The binder covered a patch of the probable chemoreceptor glutamine deamidase CheD, from Pseudomonadota, that consisted mainly of β-strands and displayed both nonpolar and charged side chains. The binder itself was a 67-residue minibinder. All structures and binding outcomes described here were computed, and none was measured.

Target sequence: MNRHRPHSHRSKPASTQDQPDSVRRYRDPRFDAIAVKVFPGEHYVTSNPDEMLVTILGSCVAACIRDPLAKVGGMNHFMLPEAGGSGWDTASDSMRYGNVAMERLINDILVRGGMRQRLEIKVFGGGNVMKSTANIGHRNADFVEEYLAAESLPIAARHLRGHLPRRVHYFPITGRVMLLELARTEQEAVVRLERDYKSKIQVEPVAGSAELF

Starting binder: SITVRPGEVTLEVIITGDLPDEVKRRWIRRAKRILRQRGVDTEDADIQRRTEFLPDGTKRLRVTVRK

The predicted pose of the binder on its target:
């Protein structure tokens, strides 16, 4: 049967959005910062000025959001599941997944002292990297732009669509963004990771709905 | 501005909008010419584009050609 219990009671619960610290966090001397990786389907919010959030985007999108007065901010990383697949019967069901991804990030900032009217929002990703006629990346980019417009949340900066993956470094306290367009030689690794993520979310239910606070 | 290092040429500009693709292509060709003049083979040279989004709404675009 299951033998994952360590000798002591140090095992982490699997139910949080946190990943094991050993693979997600490292010191990056190039930026004099603690880099925190944000994996697909996650978000991370911090008030620590030493933390820099890092993600790699193919067809997925990231929203980088902060309150510059409250000095709190974060980043997410998501894509929409396909409509009509297992567990996702309509386009509105797929958009619900995206709504939850955006609302979890924003609400985490608000409960830590952020205010909606002060939010500075930057969005990245949505590239056509999956070599698919459906252009899943453009659909993800359309979603995030439409969501923010519908919520009357202005976008301060954007770098969306295109054909290459992106590496994003975001400093949530200062709002600084460094975006690197990755070479074609790196594209296959990004596509593989996104394909695995896509397969996983295609069958995963979305619990309830969330609204901005 | 242009920075030349062994096997590497970097071009940097601060802009308020988007740089036309034709201008970016000319910059890459110029960077490759500089490398070739210094004896570097530019076949399969790596081209990296980096953008820093500045608080005043401008962008610092950096294009690096590296062997």
């Amino acid at each position: 049967m299951n033998r994952h219990r360590p000798h002591s009671h140090r095992s982490k619960p699997a139910s949080t959005q946190d990943q094991p610290d050993s693979v997600r966090r490292y010191r990056d001397p190039r930026f004099d910062a603690i880099a925190v990786k944000v994996f697909p389907g996650e978000h991370y919010v911090t008030s620590n000025p030493d933390e820099m959030l890092v993600t790699i985007l193919g067809s997925c999108v990231a929203a980088c959001i902060r309150d510059p007065l409250a000095k709190v901010g974060g980043m997410n990383h998501f894509m929409l599941p396909e409509a009509g697949g297992s567990g996702w019967d309509t386009a509105s069901d797929s958009m619900r997944y995206g709504n939850v991804a955006m609302e979890r990030l924003i609400n985490d900032i608000l409960v830590r002292g952020g205010m909606r009217q002060r939010l500075e929002i930057k969005v990245f990703g949505g590239g056509n990297v999956m070599k698919s006629t459906a252009n899943i990346g453009h659909r993800n980019a359309d979603f995030v732009e439409e969501y923010l417009a519908a919520e009357s949340l202005p976008i301060a900066a954007r770098h969306l669509r295109g054909h290459l993956p992106r590496r994003v470094h975001y400093f949530p306290i200062t709002g600084r963004v460094m975006l690197l367009e990755l070479a074609r030689t790196e594209q296959e690794a990004v596509v593989r990771l996104e394909r695995d993520y896509k397969s996983k979310i295609q069958v995963e239910p979305v619990a309830g709905s969330a609204e901005l606070f | 501005s242009i920075t030349v290092r062994p096997g590497e040429v970097t071009l940097e500009v601060i802009i308020t909008g988007d740089l036309p693709d034709e201008v970016k292509r000319r910059w890459i060709r110029r960077a490759k010419r500089i490398l070739r003049q210094r004896g570097v083979d530019t076949e399969d040279a790596d081209i990296q584009r980096r953008t820093e989004f500045l608080p005043d709404g401008t962008k610092r675009l950096r294009v690096t050609v590296r062997k």

In the starting model, the binder's third strand paired with a target strand, with backbone hydrogen bonds joining binder R49, T51 and F53 to target E181, L179 and V177, respectively. On one face of the paired strands, binder Q48 lay against target L180, while binder R50 and E52 met target M178, and E52 formed a salt bridge with target R176. On the other face, binder F53 contacted target F124, A157, H159, V177 and L179. Each variant was made from, and compared with, the best design at that point, called the reference. All replacements were in the binder.

L54R increased predicted affinity over the starting design. The leucine, on the third strand, had made no consistent contact with the target, and the arginine only grazed target K122. Nearby, binder E52 gained packing against its salt-bridge partner, target R176, so the benefit may have been indirect. This variant became the reference.

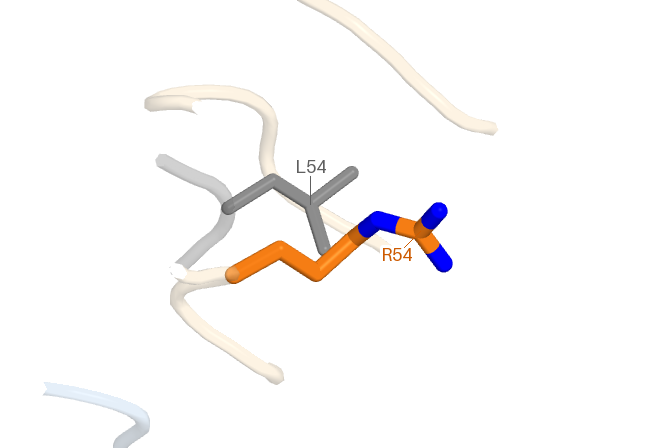
The L54R site, with the old side chain in gray and the new one in orange; target residues, blue in the close-ups, are too distant to appear here. Throughout, dashed lines are the polar contacts of just the one model drawn; some don't hold up in repeat predictions, and the text doesn't count them.

With D46L, predicted affinity was essentially unchanged. Neither aspartate nor leucine at this third-strand position engaged the target in a sustained way, which probably explained why exchanging a charge for a nonpolar group mattered so little. The replacement was not retained.

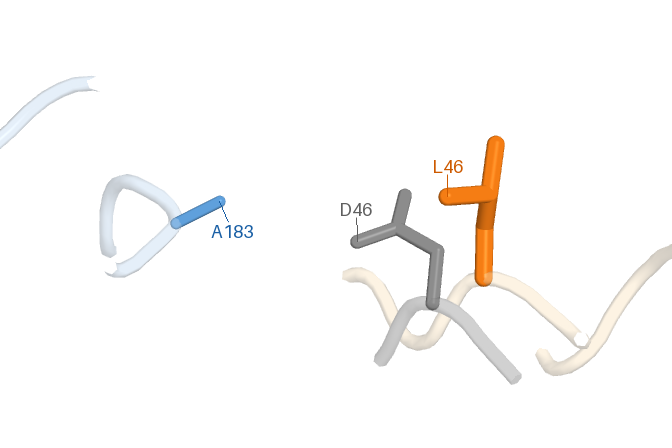
D46L, shown with target A183.

F53L caused a large decrease in predicted affinity. The phenylalanine had rested in the mostly nonpolar patch around target F124, V177 and L179, whereas the leucine variant could not be placed reliably on the target. Leucine is also hydrophobic, but it is smaller and lacks a flat ring, suggesting that nonpolar character alone was insufficient here. The reference kept F53.

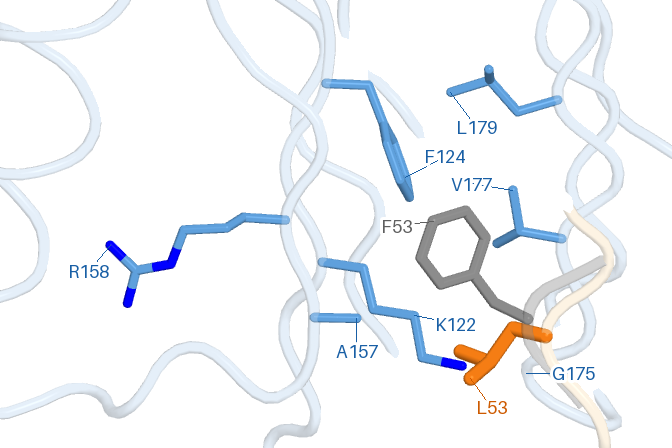
The F53L variant superimposed on the reference pose, with target residues including F124, A157, V177 and L179.

Predicted affinity also fell sharply with D46L + F53V. No dependable binding mode emerged, so the new contacts could not be assessed. Because D46L alone had been neutral, the likelier cause was the short, branched valine, which would cover much less of the patch than the ring had. Neither replacement was carried forward.

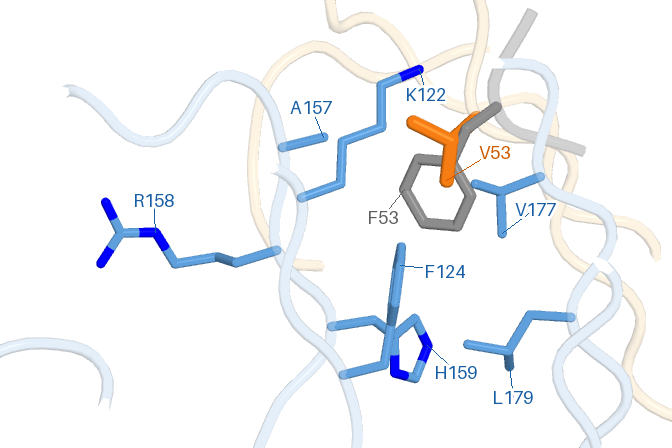
F53V, with target residues including F124, A157, H159, V177 and L179.

L19N + R50L produced a large increase in predicted affinity. In the reference, binder R50 had packed against target L180, whereas leucine reached both M178 and L180, plausibly a better match for these nonpolar side chains than a charged arginine. Binder position 19, in a loop, had no regular target contact before or after.

The binder's first helix also joined the interface. Its K24 formed a salt bridge with target E181, and its D21 hydrogen-bonded to target H159 while approaching the similarly charged E181. Binder F53 lost its contact with H159. Since neither replacement was tested alone, the gain could not be assigned to either one, and both entered the new reference alongside L54R.

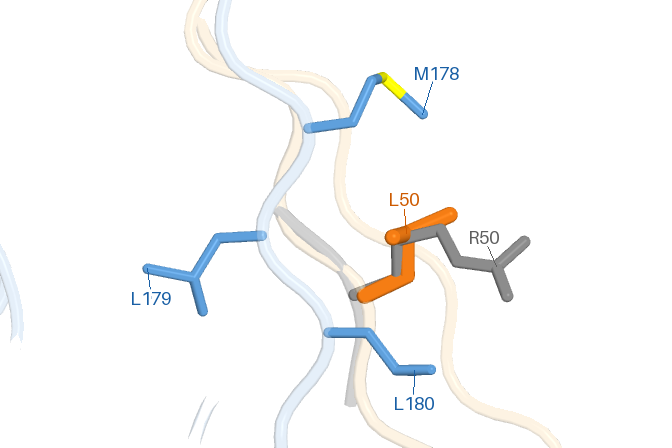
R50L beside target M178, L179 and L180.

E52Y decreased predicted affinity substantially. Tyrosine preserved the contact with target M178 but gave up the glutamate's packing and salt bridge with target R176. Binder P55 also lost contact with R176, and binder D21 lost its hydrogen bond to target H159, which F53 touched again. The result suggested that a neutral ring could not stand in for the charge pair, and E52 was kept.

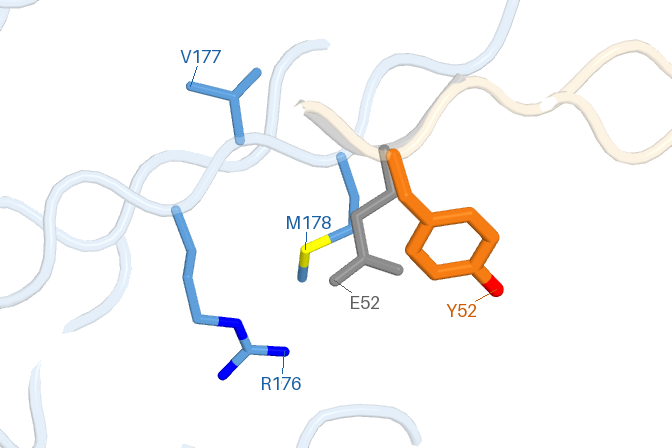
E52Y, shown with target R176, V177 and M178.

The helix replacement K24Y lowered predicted affinity. Lysine had paired with target E181, but tyrosine found no lasting partner. The hydrogen bond from binder D21 to target H159 disappeared as well, although F53 regained contact with that histidine. The lysine's positive charge may therefore have helped hold the helix against the target. The reference was unchanged.

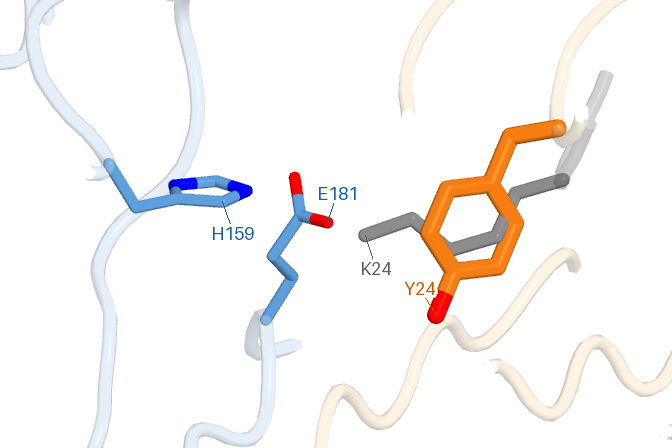
K24Y, shown with target H159 and E181.

For L50Y + T51Y, predicted affinity decreased. Binder Y50 added target F31 and L179 to the leucine's contacts, and Y51 kept the backbone hydrogen bond to L179 while packing against target H159, L179 and E181. Binder R49 gained a salt bridge with E181, and F53 again met H159. However, binder D21 lost its bond to H159, and E52 no longer packed against target R176. The bulky rings may have disturbed neighboring interactions worth more than those they added. The pair was set aside.

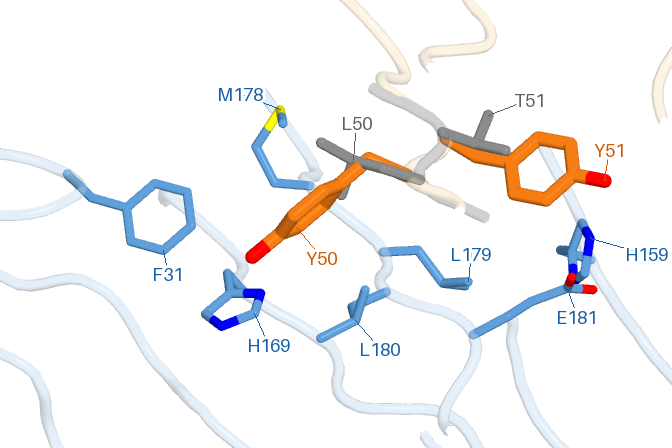
L50Y + T51Y, with target residues including F31, H159, M178, L179, L180 and E181.

E52N reduced predicted affinity. Asparagine still lay against target M178, but a neutral hydrogen bond to target R176 took the place of the salt bridge, and binder R54 now sat close to that positive residue. Target H159 again exchanged its bond with binder D21 for contact with F53. The decrease was milder than with tyrosine, consistent with a hydrogen bond recovering part of the charge pair's contribution. Glutamate remained in the reference.

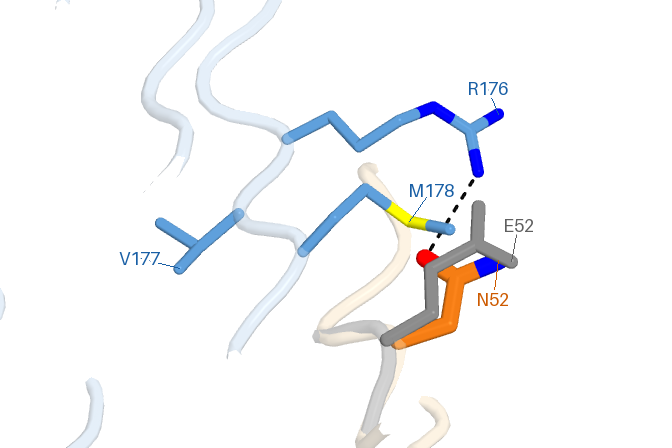
E52N beside target R176, V177 and M178.

F53E + P55W led to a steep drop in predicted affinity. In the reference, F53 had occupied the nonpolar patch and the loop residue P55 had rested against target T174 and R176, but the variant's placement was too uncertain to define contacts. Burying a carboxylate in that patch would probably be costly, although the tryptophan may also have contributed. Both replacements were discarded.

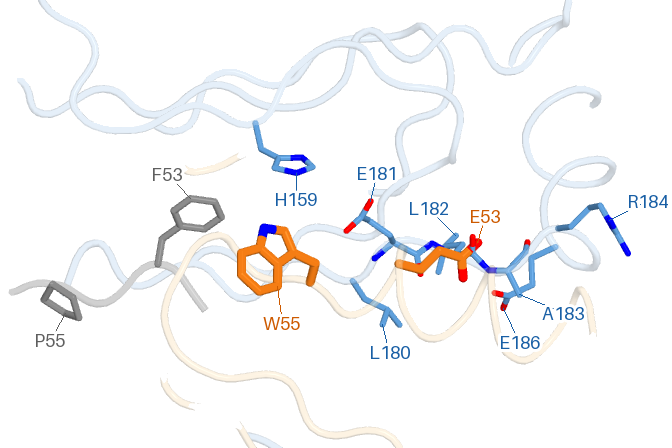
The F53E + P55W variant overlaid on the reference pose, with target residues including H159, L180, E181 and R184.

Predicted affinity increased with V13E, on the binder's second strand. Neither valine nor glutamate made persistent contact with the target, so the interface contacts did not explain the gain. V13E joined L19N, R50L and L54R in the reference.

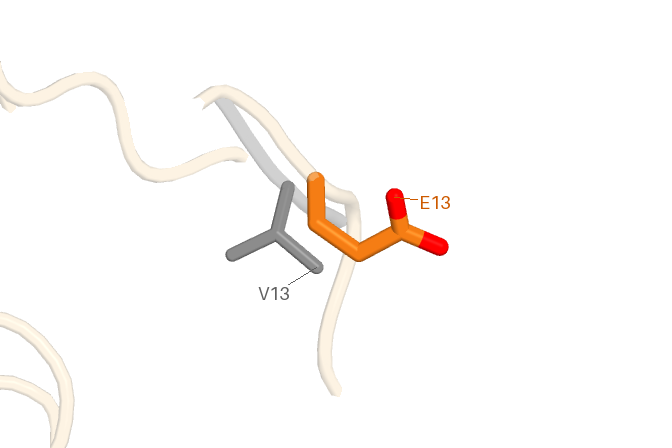
The V13E site, with no target residue near enough to be drawn.

F53Y left predicted affinity about the same. Tyrosine maintained the backbone hydrogen bond to target V177 and the packing against F124, A157, V177 and L179, lacking only the H159 contact that phenylalanine made in this reference. Set against the leucine, valine and glutamate variants, this tolerance pointed to the aromatic ring as the important feature. F53 was retained.

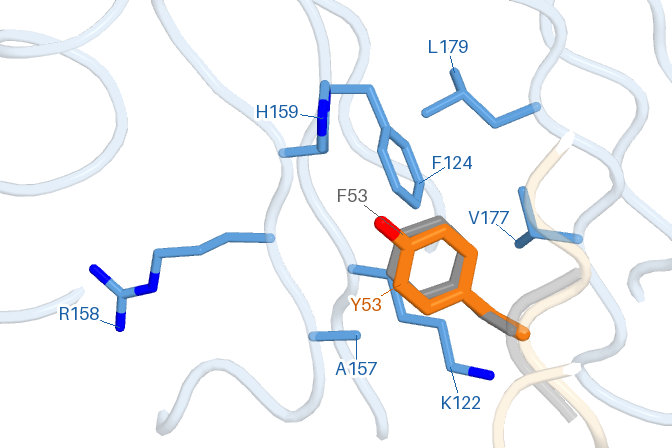
F53Y, with target residues including F124, A157, H159, V177 and L179.

L50E + E52R greatly decreased predicted affinity. Both new side chains touched target M178, but E50 lost the leucine's contact with target L180, and R52 put a positive charge beside target R176 where the salt bridge had been. Poorer nonpolar packing and charge repulsion were both plausible causes, and their shares could not be separated. The variant was not adopted.

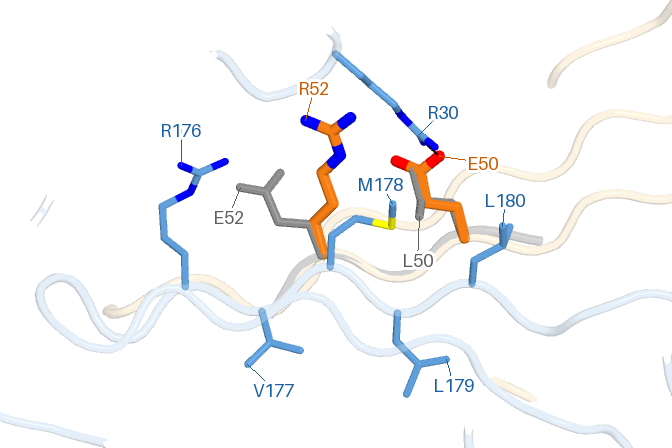
L50E + E52R, with target residues including R30, R176, M178 and L180.

A large decrease in predicted affinity likewise followed K24Y + E52K. Binder Y24 merely brushed target E181, while K52 stayed against target M178 but faced the like charge of R176. Both positions thus lost their salt bridges. K24Y alone had been unfavorable in an earlier reference, and the charge reversal probably added to that cost. Neither replacement was kept.

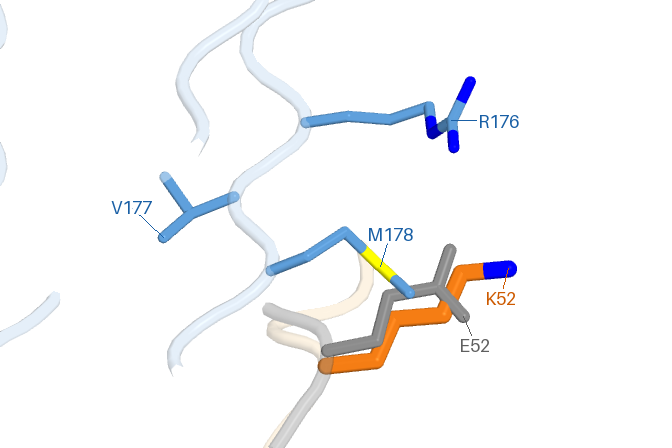
E52K, shown with target R176, V177 and M178.

With K24I + P55A, predicted affinity fell markedly. Isoleucine made no stable contact in place of the salt bridge to target E181, and binder D21 lost its bond to target H159. Alanine gave up the proline's packing against target R176 and only skimmed T174. The variant may have loosened both ends of the interface, but the proline's own contribution was not isolated. The reference stood.

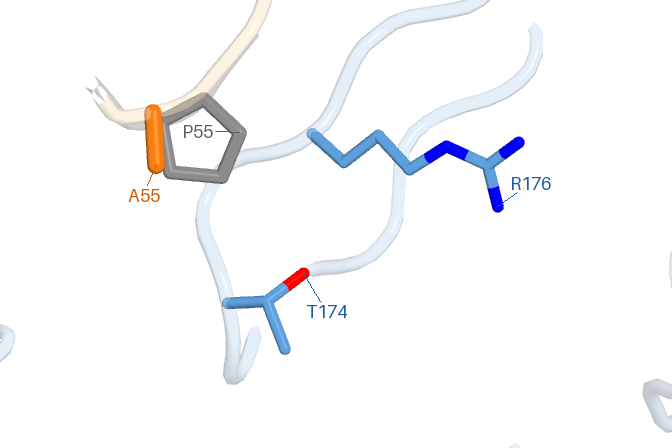
P55A, shown with target T174 and R176.

D21L decreased predicted affinity. The aspartate had hydrogen-bonded to target H159 while lying near the negative E181, whereas leucine formed no regular contact with the target. The hydrogen bond apparently outweighed any repulsion, and D21 was retained.

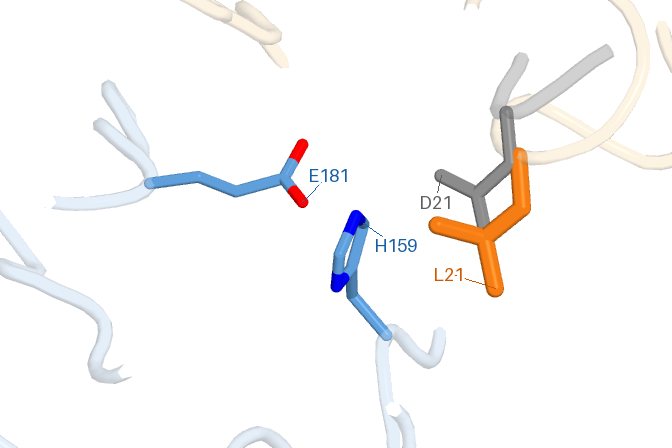
D21L, shown with target H159 and E181.

The best design overall carried V13E + L19N + R50L + L54R. Its predicted affinity was much higher than that of the starting binder, and its interface was modelled with confidence.

Final binder: SITVRPGEVTLEEIITGDNPDEVKRRWIRRAKRILRQRGVDTEDADIQRLTEFRPDGTKRLRVTVRK

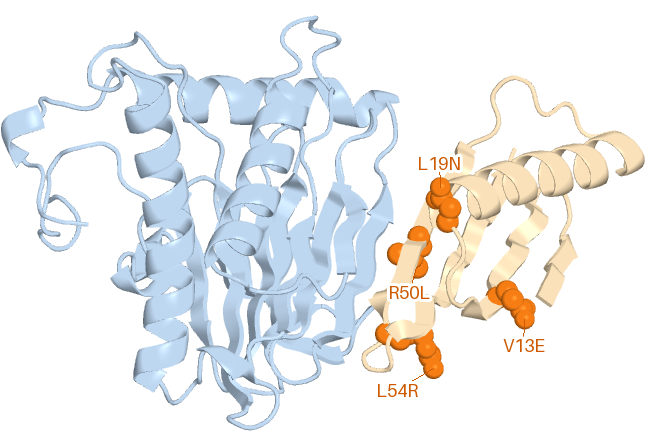
The whole final complex, with the target in pale blue, the binder in pale orange and the side chains that differ from the start as orange spheres.

Taken together, the predictions favored a binder strand paired through its backbone with target V177, L179 and E181. Along that strand, they favored phenylalanine or tyrosine at position 53 for the patch around target F124, and glutamate at 52 opposite target R176. Leucine at 50 appeared to suit target M178 and L180, although its gain was seen only together with N19. On the binder's helix, the preferred residues were lysine at 24 for target E181 and aspartate at 21 for target H159. Binder E13 and R54 also helped, despite little or no direct contact. The predictions disfavored smaller or charged side chains at 53, neutral or positive ones at 52, tyrosines at 50 and 51 together, and hydrophobic replacements for the helix's charged contacts.